Substitutions in a minibinder against an archaeal glycosyltransferase

The target was a glycosyltransferase from a Nitrososphaeraceae archaeon.

Target sequence: MVNIVHINLNARGGSERLTLAVIRALKEDNDMDIDIDLTTLQKPDVHKIEETYGKTGLMAVRNINRVNIIPSIENVQLKKKYDLIINTHGDMFPFSQKDFSKDNAITYCHFPLAKYLIDVENEEYARLIYGQRFSDMVEYKKHLHLARNAYIDMIRNSTVLTNSEYSRKAIYKTFKIDSTVLSPPVDVDLFRKAVLFS

Starting binder: NEEFAIKLVSALQAVAASYGGPSSPERIKDMQESLFNFVEEQFEDNGLSPEEVEEMYEVVAEVYREYGVSDEIIEERKERYLRKLQ

Backbone model:
Amino acid sequence: MVNIVHINLNARGGSERLTLAVIRALKEDNDMDIDIDLTTLQKPDVHKIEETYGKTGLMAVRNINRVNIIPSIENVQLKKKYDLIINTHGDMFPFSQKDFSKDNAITYCHFPLAKYLIDVENEEYARLIYGQRFSDMVEYKKHLHLARNAYIDMIRNSTVLTNSEYSRKAIYKTFKIDSTVLSPPVDVDLFRKAVLFS
Amino acid sequence: NEEFAIKLVSALQAVAASYGGPSSPERIKDMQESLFNFVEEQFEDNGLSPEEVEEMYEVVAEVYREYGVSDEIIEERKERYLRKLQ
Repeated sequence: MVNIVHINLNARGGSERLTLAVIRALKEDNDMDIDIDLTTLQKPDVHKIEETYGKTGLMAVRNINRVNIIPSIENVQLKKKYDLIINTHGDMFPFSQKDFSKDNAITYCHFPLAKYLIDVENEEYARLIYGQRFSDMVEYKKHLHLARNAYIDMIRNSTVLTNSEYSRKAIYKTFKIDSTVLSPPVDVDLFRKAVLFS
Repeated sequence: NEEFAIKLVSALQAVAASYGGPSSPERIKDMQESLFNFVEEQFEDNGLSPEEVEEMYEVVAEVYREYGVSDEIIEERKERYLRKLQ
């Protein structure tokens, strides 16, 4: 059973295209009947997504888990144990599971935005990302700190893929970890090899 | 409710950030609609009363303005949601 973690497919950008390609690769190019759940902040608008990308694997998703933000904004609590967790939203707003390991978790990091999350106490960056009103609140800064630490833990406890040599070098400089370049569009066979031999 | 407001604002800004740096009016409108839908989904998921919705909209309206939503549209979305609770 696979859980794909992605913040918001409705943004319909490059990260979302990659996520849909991963879903398709797991369902359409696999002899095994793999159950796929999606964990997200927002309900996907399937009609808009298909208008942008055409036919997708999204209809093959078994369950869509929208996060209720009250219990776990800094760390999404998954109700099920999964054999594989694939985080495709990068480091923007981490959904992590505390039992991540390189044996069961993959993170596709498009760019190591965690450099900016680590600097969330930087007033200029906080204003850019989180707005003027809340950047000064002690409770808000506490939540941002917890989210940053949860993402750092997730990235250190997963197999990390990325989109380019540029991003790979940035990830190494930021986290001191190696990552594997898997450029979009995602090659299904190469993706499966990266999962199996990591 | 303070905890809910902080978490809602943080998540709203993450949703907006997922659109990257949108430059077209159409992409900005898509982002804004995504913010509206997210807020309303969280209100529904957490069973907010009409009074709680009114209080939360003081916070939500400020975030919507930061992302270019007019006061007219903010009021329209609030009133439409409140009517749904009737």

Every structure and every effect on binding described here was a computational prediction, and none was measured.

Mutant 1. Tyr19Leu + Val69Ile altered a helix 1 tyrosine that rested on target Ala11 and a loop valine with no steady contact. The binder's predicted hold on the target was far weaker than with the starting sequence. The mutant could not be placed reliably, so its contacts were unknown. Loss of the ring was a plausible cause, although the substitutions were not separated.

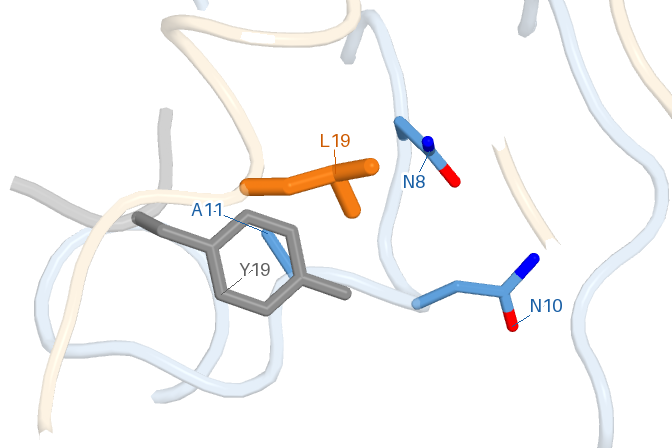
Tyr19Leu beside target Asn8, Asn10 and Ala11, with the old side chain gray, the new one orange and target residues blue. These views use one predicted model apiece and draw its polar contacts as dashes; the text counts only contacts that most of the models share.

Mutant 2. Lys7Leu + Ser34Leu replaced two hydrogen-bonding residues. Lys7, in helix 1, lay against target Ile69 and Ile70 and bonded to the Ile70 backbone; Ser34, in helix 2, bonded to target Gln42. The mutant was predicted to bind worse. Leu7 turned to target Pro71 and His143, while Leu34 met Asn10 and kept only the backbone bond to Gln42. The new nonpolar contacts apparently did not repay the lost polar ones.

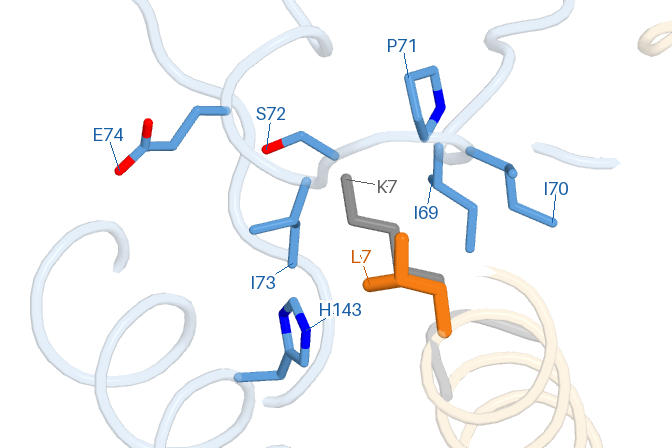
Lys7Leu with target residues Ile69 to Glu74 and His143.

Mutant 3. Gln13Asp + Asn46Ala changed a helix 1 glutamine bonded to target Tyr140 and the Tyr130 backbone, and a helix 2 asparagine bonded to target Asn68. The modeled complex suggested looser binding. Asp13 kept the Tyr140 bond and took over the salt bridge to target Arg133 from binder Glu62, but left Tyr130. Ala46 made no lasting contact. Either shortening could have been responsible.

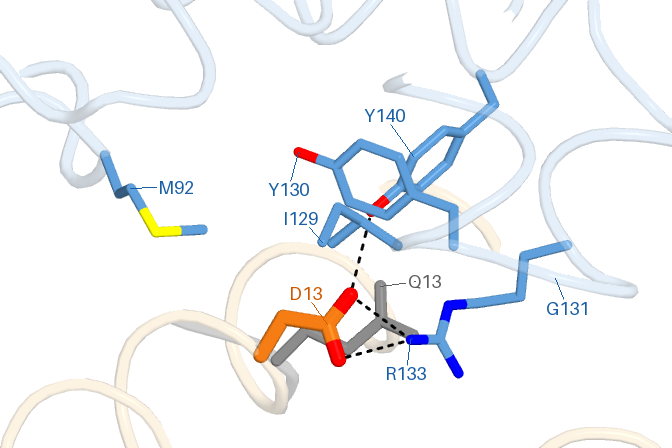
Gln13Asp near target Tyr130, Arg133 and Tyr140.

Mutant 4. Ala14Gly removed a helix 1 methyl group that only grazed target Ile7 and Met92. Binding was expected to be poorer. Gly14 lay lightly against target Met92 and Phe93, a difference too small to explain the result.

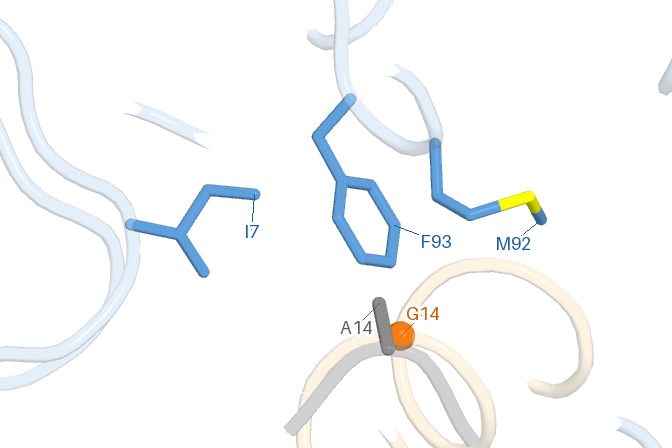
Ala14Gly with target Ile7, Met92 and Phe93.

Mutant 5. Ser10Leu + Val15Phe enlarged two helix 1 residues. Ser10 had scarcely reached target Tyr140, and Val15 had brushed target Ile7, Asn8, Leu41 and Gln42. The mutant was predicted to bind more avidly and became the parent sequence. Leu10 nestled among target Ile73, Tyr140, His143 and Leu144, and Phe15 lay against Asn8 and Gln42. Larger hydrophobic side chains probably filled underused space, though their separate contributions were unknown.

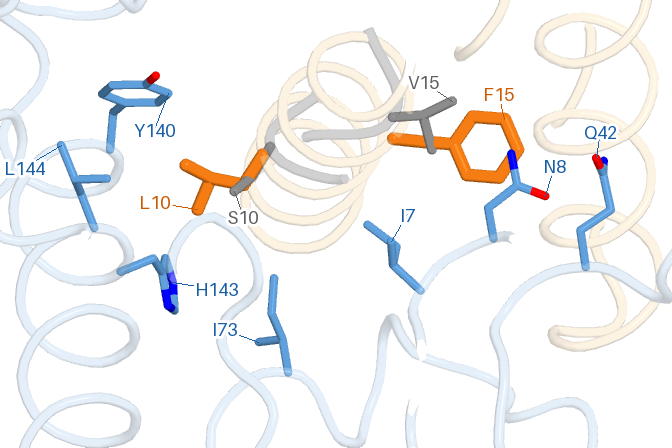
Ser10Leu + Val15Phe among target Asn8, Gln42, Ile73, Tyr140, His143 and Leu144.

Mutant 6. Leu10Ala + Asn46Glu trimmed the leucine in that four-residue cluster and put a charge in place of the amide bonded to target Asn68. The computed result was a large loss in affinity. Ala10 retained only target His143, Glu46 hardly reached Asn68, and binder Gln13 lost its bond to target Tyr140. Emptying the cluster was a likely cause, but the lost Asn68 bond may have contributed.

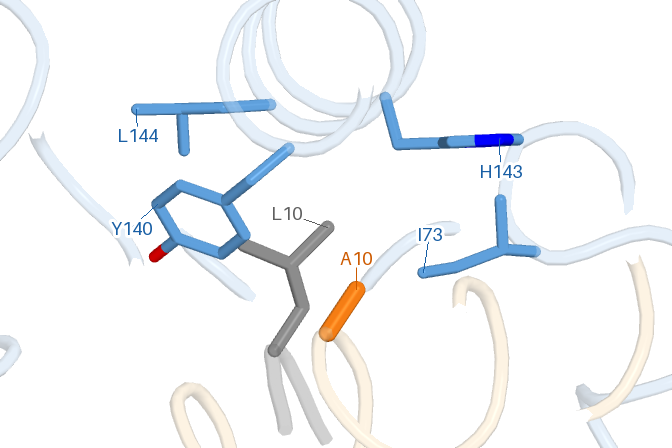
Leu10Ala facing target Ile73, Tyr140, His143 and Leu144.

Mutant 7. Ala14Gly was made again, now with Leu10 and Phe15 present and Ala14 pressed against target Phe93. The predicted hold on the target was stronger, and this mutant became the parent sequence. Gly14 made only glancing contact with target Ile7, Met92 and Phe93. The outcome was opposite to that of mutant 4, perhaps because removing the methyl group helped the helix settle only once its neighbors were bulky.

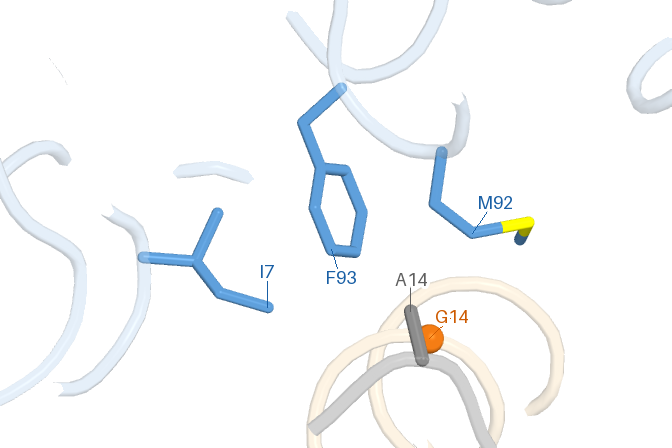
Ala14Gly beside target Ile7, Met92 and Phe93.

Mutant 8. Ser34Asn exchanged the helix 2 serine that bonded to target Gln42 through both side chain and backbone. The mutant was predicted to bind about as well, and the parent sequence was retained. Asn34 kept only the backbone bond, which suggested that the hydroxyl's bond was dispensable.

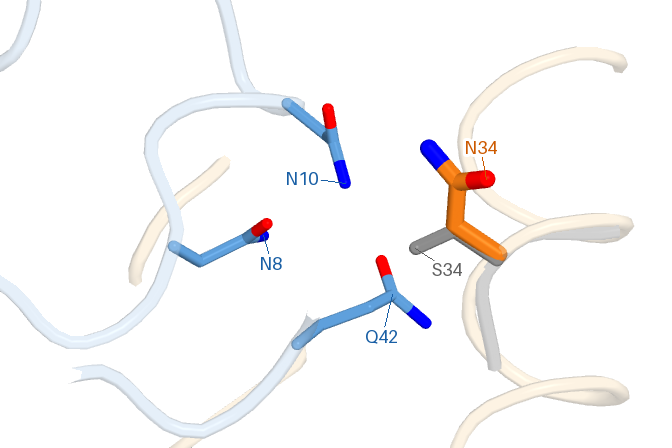
Ser34Asn with target Asn8, Asn10 and Gln42.

Mutant 9. Ala11Val + Phe38Met altered a helix 1 alanine lying close to target Ile69, Ile70, Ile73 and Phe93, and a helix 2 ring resting on target Leu41. The modeled complex suggested much looser binding. Val11 pressed on target Ile69 and Pro94, whereas Met38 left Leu41 and only skimmed Gln42. Crowding at position 11, loss of the ring, or both may have been to blame.

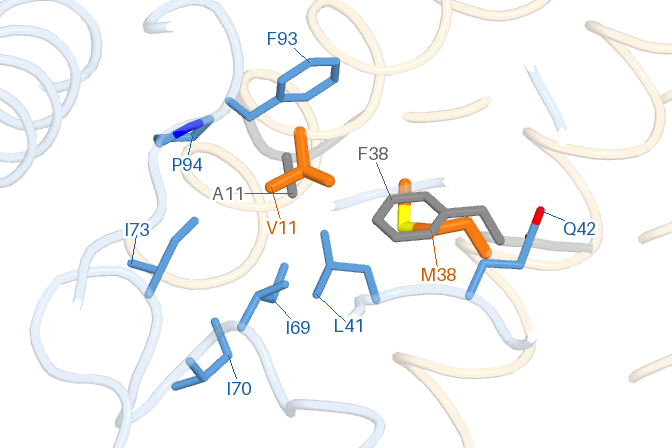
Ala11Val + Phe38Met near target Leu41, Gln42, Ile69, Phe93 and Pro94.

Mutant 10. Lys7Arg + Ser18Thr + Gln42Leu + Glu62Pro spanned three helices. In helix 1, Lys7 touched target Ile70, Ile73 and His143, and Ser18 bonded to target Asn8. Gln42, in helix 2, lay on target Ile70, and Glu62, in helix 3, paired with target Arg133. Binding was expected to be better, and all four substitutions entered the parent sequence. Arg7 bonded to the Ile70 backbone and formed a salt bridge with target Glu74. Thr18 kept the Asn8 bond and added packing on target Ile7 and Asn8, while Leu42 covered target Ile69 and Ile70. Together these gains apparently outweighed the salt bridge that Pro62 gave up.

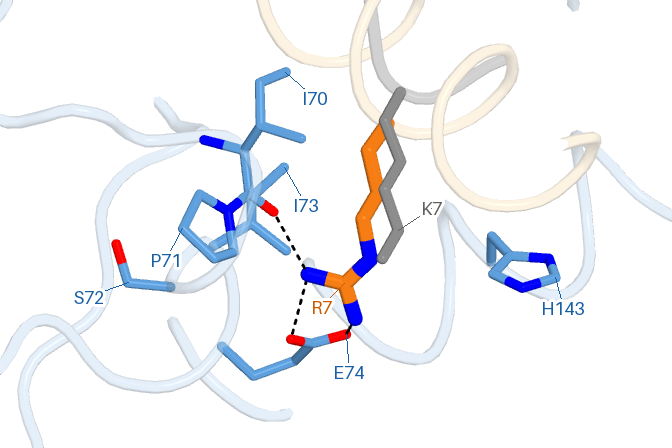
Lys7Arg with target Ile70, Ile73, Glu74 and His143.

Mutant 11. Gly14Val + Tyr19Thr placed branched side chains in helix 1, where Gly14 had skirted target Ile7, Met92, Phe93, Pro94 and Tyr130, and Tyr19 had covered target Asn8, Asn10 and Ala11. The mutant was predicted to bind far less avidly. Val14 met target Ile7, Ile69 and Met92, but Thr19 held no steady contact, and binder Phe15 lost its packing on target Asn8, Leu41 and Gln42. Valine may have wedged the helix away, compounding the loss of the tyrosine.

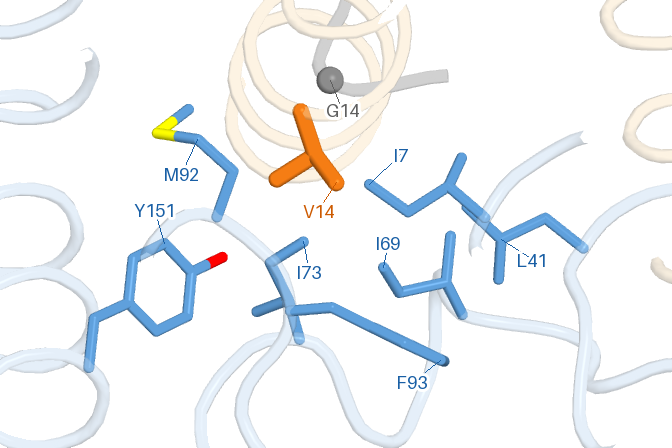
Gly14Val among target Ile7, Ile69, Met92 and Phe93.

Mutant 12. Gln13Glu + Glu41Gln changed the helix 1 amide bonded to target Tyr130 and Tyr140, and a helix 2 acid lying against target Arg66. Computed affinity was essentially unchanged, and the parent sequence stood. Glu13 lost both hydrogen bonds but still rested on Tyr130, and Gln41 stayed on Arg66. Packing may have mattered more than charge or hydrogen bonding at these sites.

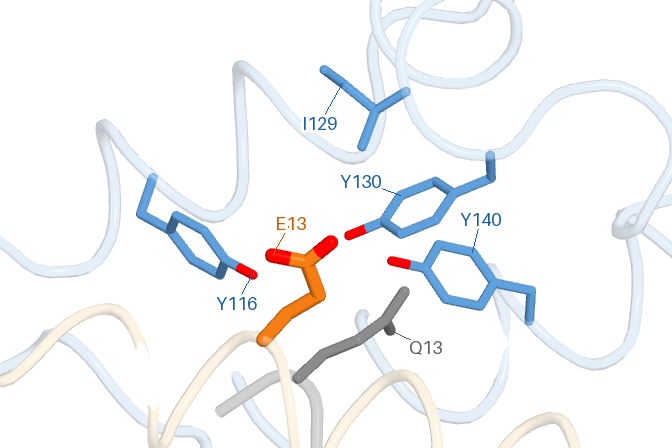
Gln13Glu beside target Ile129, Tyr130 and Tyr140.

Mutant 13. Thr18Leu + Tyr19Trp + Pro62Asp + Glu66Thr enlarged the helix 1 pair that covered target Ile7, Asn8, Asn10 and Ala11, and changed two helix 3 residues that grazed target Arg133 and Gly131. The predicted hold on the target was weaker. Leu18 reached further, to target His6, Ala11 and His89, but could not hydrogen-bond to Asn8, and Trp19 also left Asn8. Asp62 restored the Arg133 salt bridge, while Thr66 lost contact. The added contacts may not have compensated for the changes around Asn8.

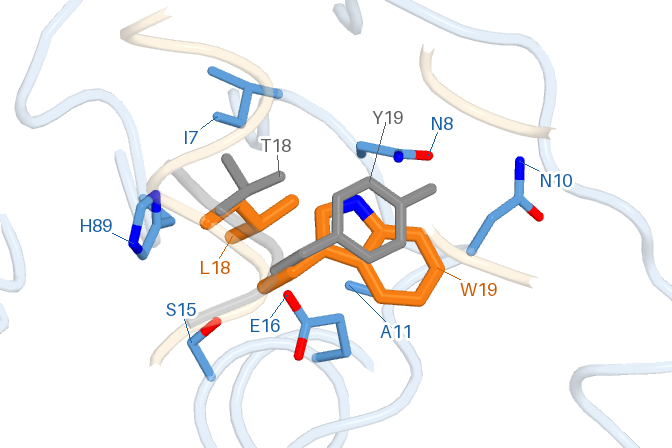
Thr18Leu + Tyr19Trp near target Ile7, Asn8, Asn10, Ala11 and His89.

Mutant 14. Phe38Glu replaced the helix 2 ring on target Leu41 with a carboxylate. The mutant was predicted to bind far worse. Glu38 only brushed target Leu41, Gln42 and Arg66, and binder Leu42 lost target Ile69. Binder Glu41 gained a salt bridge to Arg66, to no net benefit. This single substitution suggested that the ring held together a hydrophobic patch ill suited to a charge.

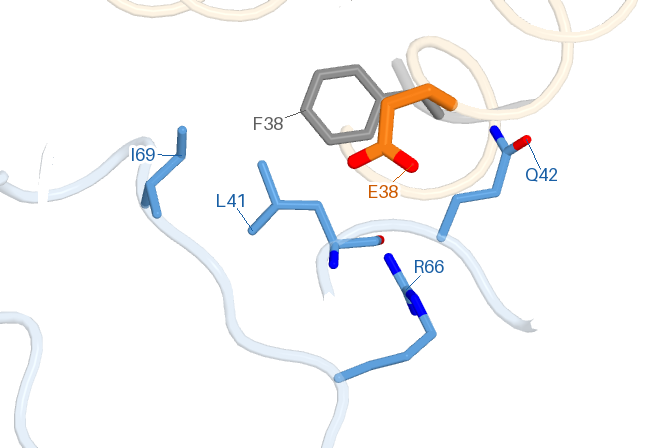
Phe38Glu with target Leu41, Gln42, Arg66 and Ile69.

Mutant 15. Ser34Tyr + Phe38Val enlarged the serine bonded to target Gln42 and shrank the ring on target Leu41, one helical turn away. The modeled complex suggested much looser binding. Tyr34 spread over target Asn8, Asn10 and Ala11, Val38 fell short of packing on Leu41, and binder Thr18 lost its Asn8 bond. The new ring seemingly intruded on the helix 1 site without replacing the old one.

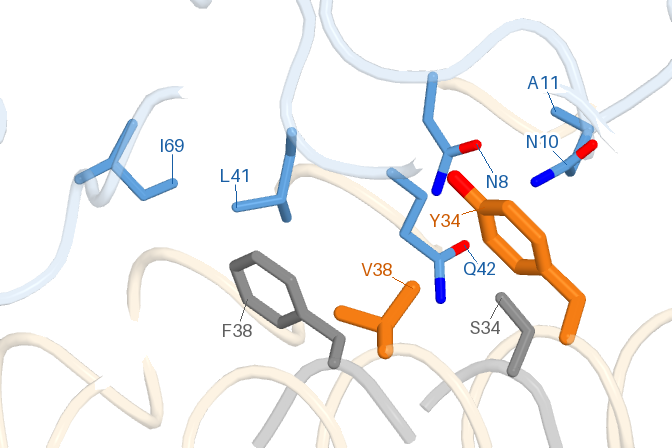
Ser34Tyr + Phe38Val near target Asn8, Asn10, Ala11, Leu41 and Gln42.

Mutant 16. Phe15Gln put an amide in place of the helix 1 ring lying on target Asn8, Leu41 and Gln42. Binding was expected to be poorer. Gln15 kept Leu41 and Gln42 and bonded to the backbone of target Ile7, but both it and binder Thr18 lost Asn8. The rigid ring probably supported its neighbors' contacts as well as making its own.

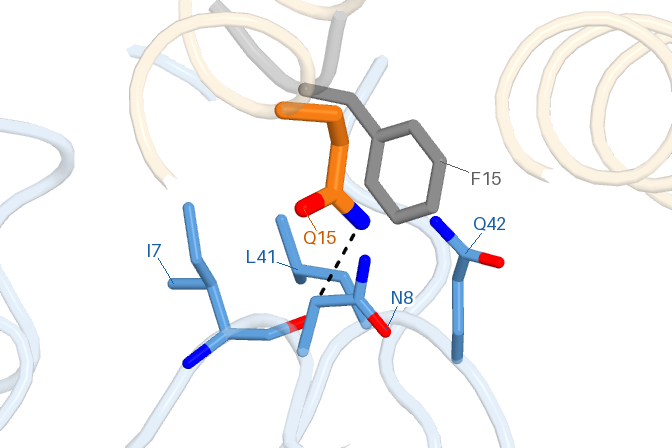
Phe15Gln among target Ile7, Asn8, Leu41 and Gln42.

Mutant 17. Arg7Tyr + Phe15Thr + Tyr19Gln + Arg27Trp replaced the arginine linked to target Ile70 and Glu74, both helix 1 rings around target Asn8, and a helix 2 arginine bonded to the target Ala11 backbone. The mutant was predicted to bind far less avidly. The binder shifted on the target: Tyr7 met target Ile69 and His143, Thr15 made only slight contact, Gln19 bonded to the Ala11 backbone, and Trp27 lay on target Arg12. Several anchors had gone at once, so none could be singled out.

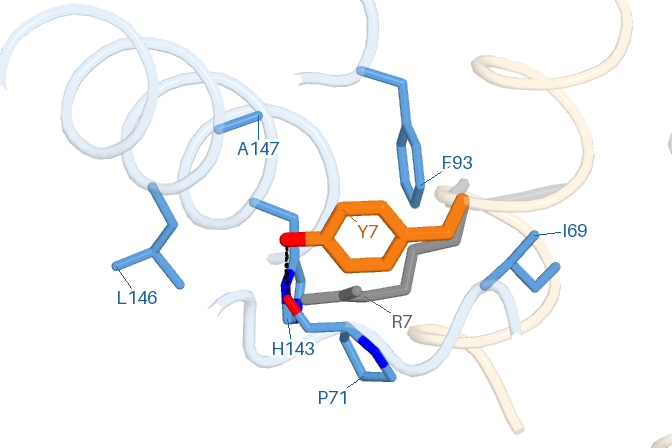
Arg7Tyr, with the old binder laid onto the new pose, near target Ile69, Pro71 and His143.

Mutant 18. Arg27Gln + Asp45Asn neutralized two helix 2 charges. Arg27 bonded to the target Ala11 backbone despite the like charge of nearby target Arg12, and Asp45 paired with target Arg66 and touched Asn68. The computed result was a large loss in affinity. Gln27 made no stable contact, and Asn45 stayed on Asn68 while binder Glu41 took over the Arg66 salt bridge. Any relief of repulsion was apparently outweighed by the loss of one or both original interactions.

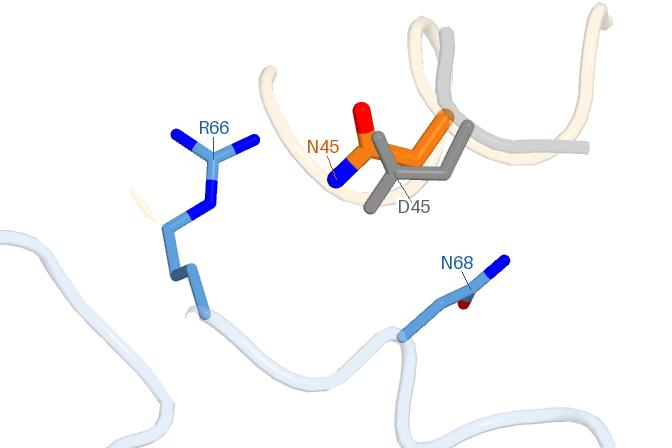
Asp45Asn beside target Arg66 and Asn68.

The best design was mutant 10, which carried Lys7Arg + Ser10Leu + Ala14Gly + Val15Phe + Ser18Thr + Gln42Leu + Glu62Pro. It was predicted to bind far better than the starting sequence, with a confidently modeled interface.

Final binder: NEEFAIRLVLALQGFAATYGGPSSPERIKDMQESLFNFVEELFEDNGLSPEEVEEMYEVVAPVYREYGVSDEIIEERKERYLRKLQ

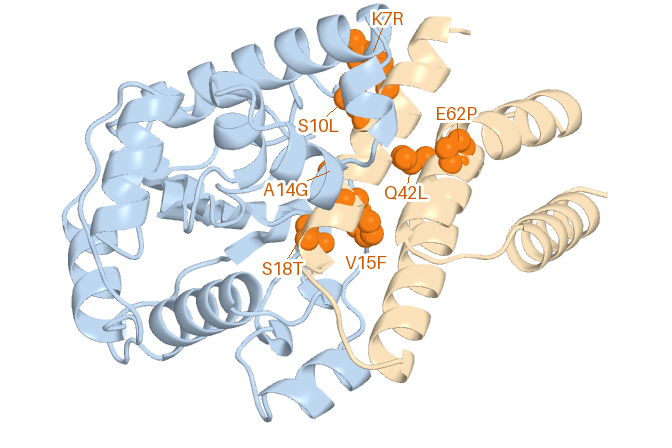
The whole final complex, with the target pale blue, the binder pale orange and the side chains that differ from the start as orange spheres.

The predictions favored an interface carried by helices 1 and 2. The clearest preferences, from single substitutions, were for phenylalanine at binder position 38 against target Leu41, phenylalanine at 15 against target Asn8, Leu41 and Gln42, and glycine at 14 once Leu10 and Phe15 were in place.

Combined substitutions gave less direct support for the other binder positions. They favored leucine at 10 against target Tyr140, His143 and Leu144, leucine at 42 on target Ile69 and Ile70, and tyrosine at 19 over target Asn8, Asn10 and Ala11. The favored polar residues were Arg7 reaching target Glu74, a small hydroxyl side chain at 18 for target Asn8, Arg27 at the target Ala11 backbone and Asp45 opposite target Arg66.

Binder positions 13, 34 and 41 tolerated conservative polar changes, and the salt bridge to target Arg133 appeared expendable. The predictions disfavored mutants that removed the rings at 15, 19 or 38, or added bulk at 11 or 14 or large hydrophobic groups at 34, even when new contacts formed.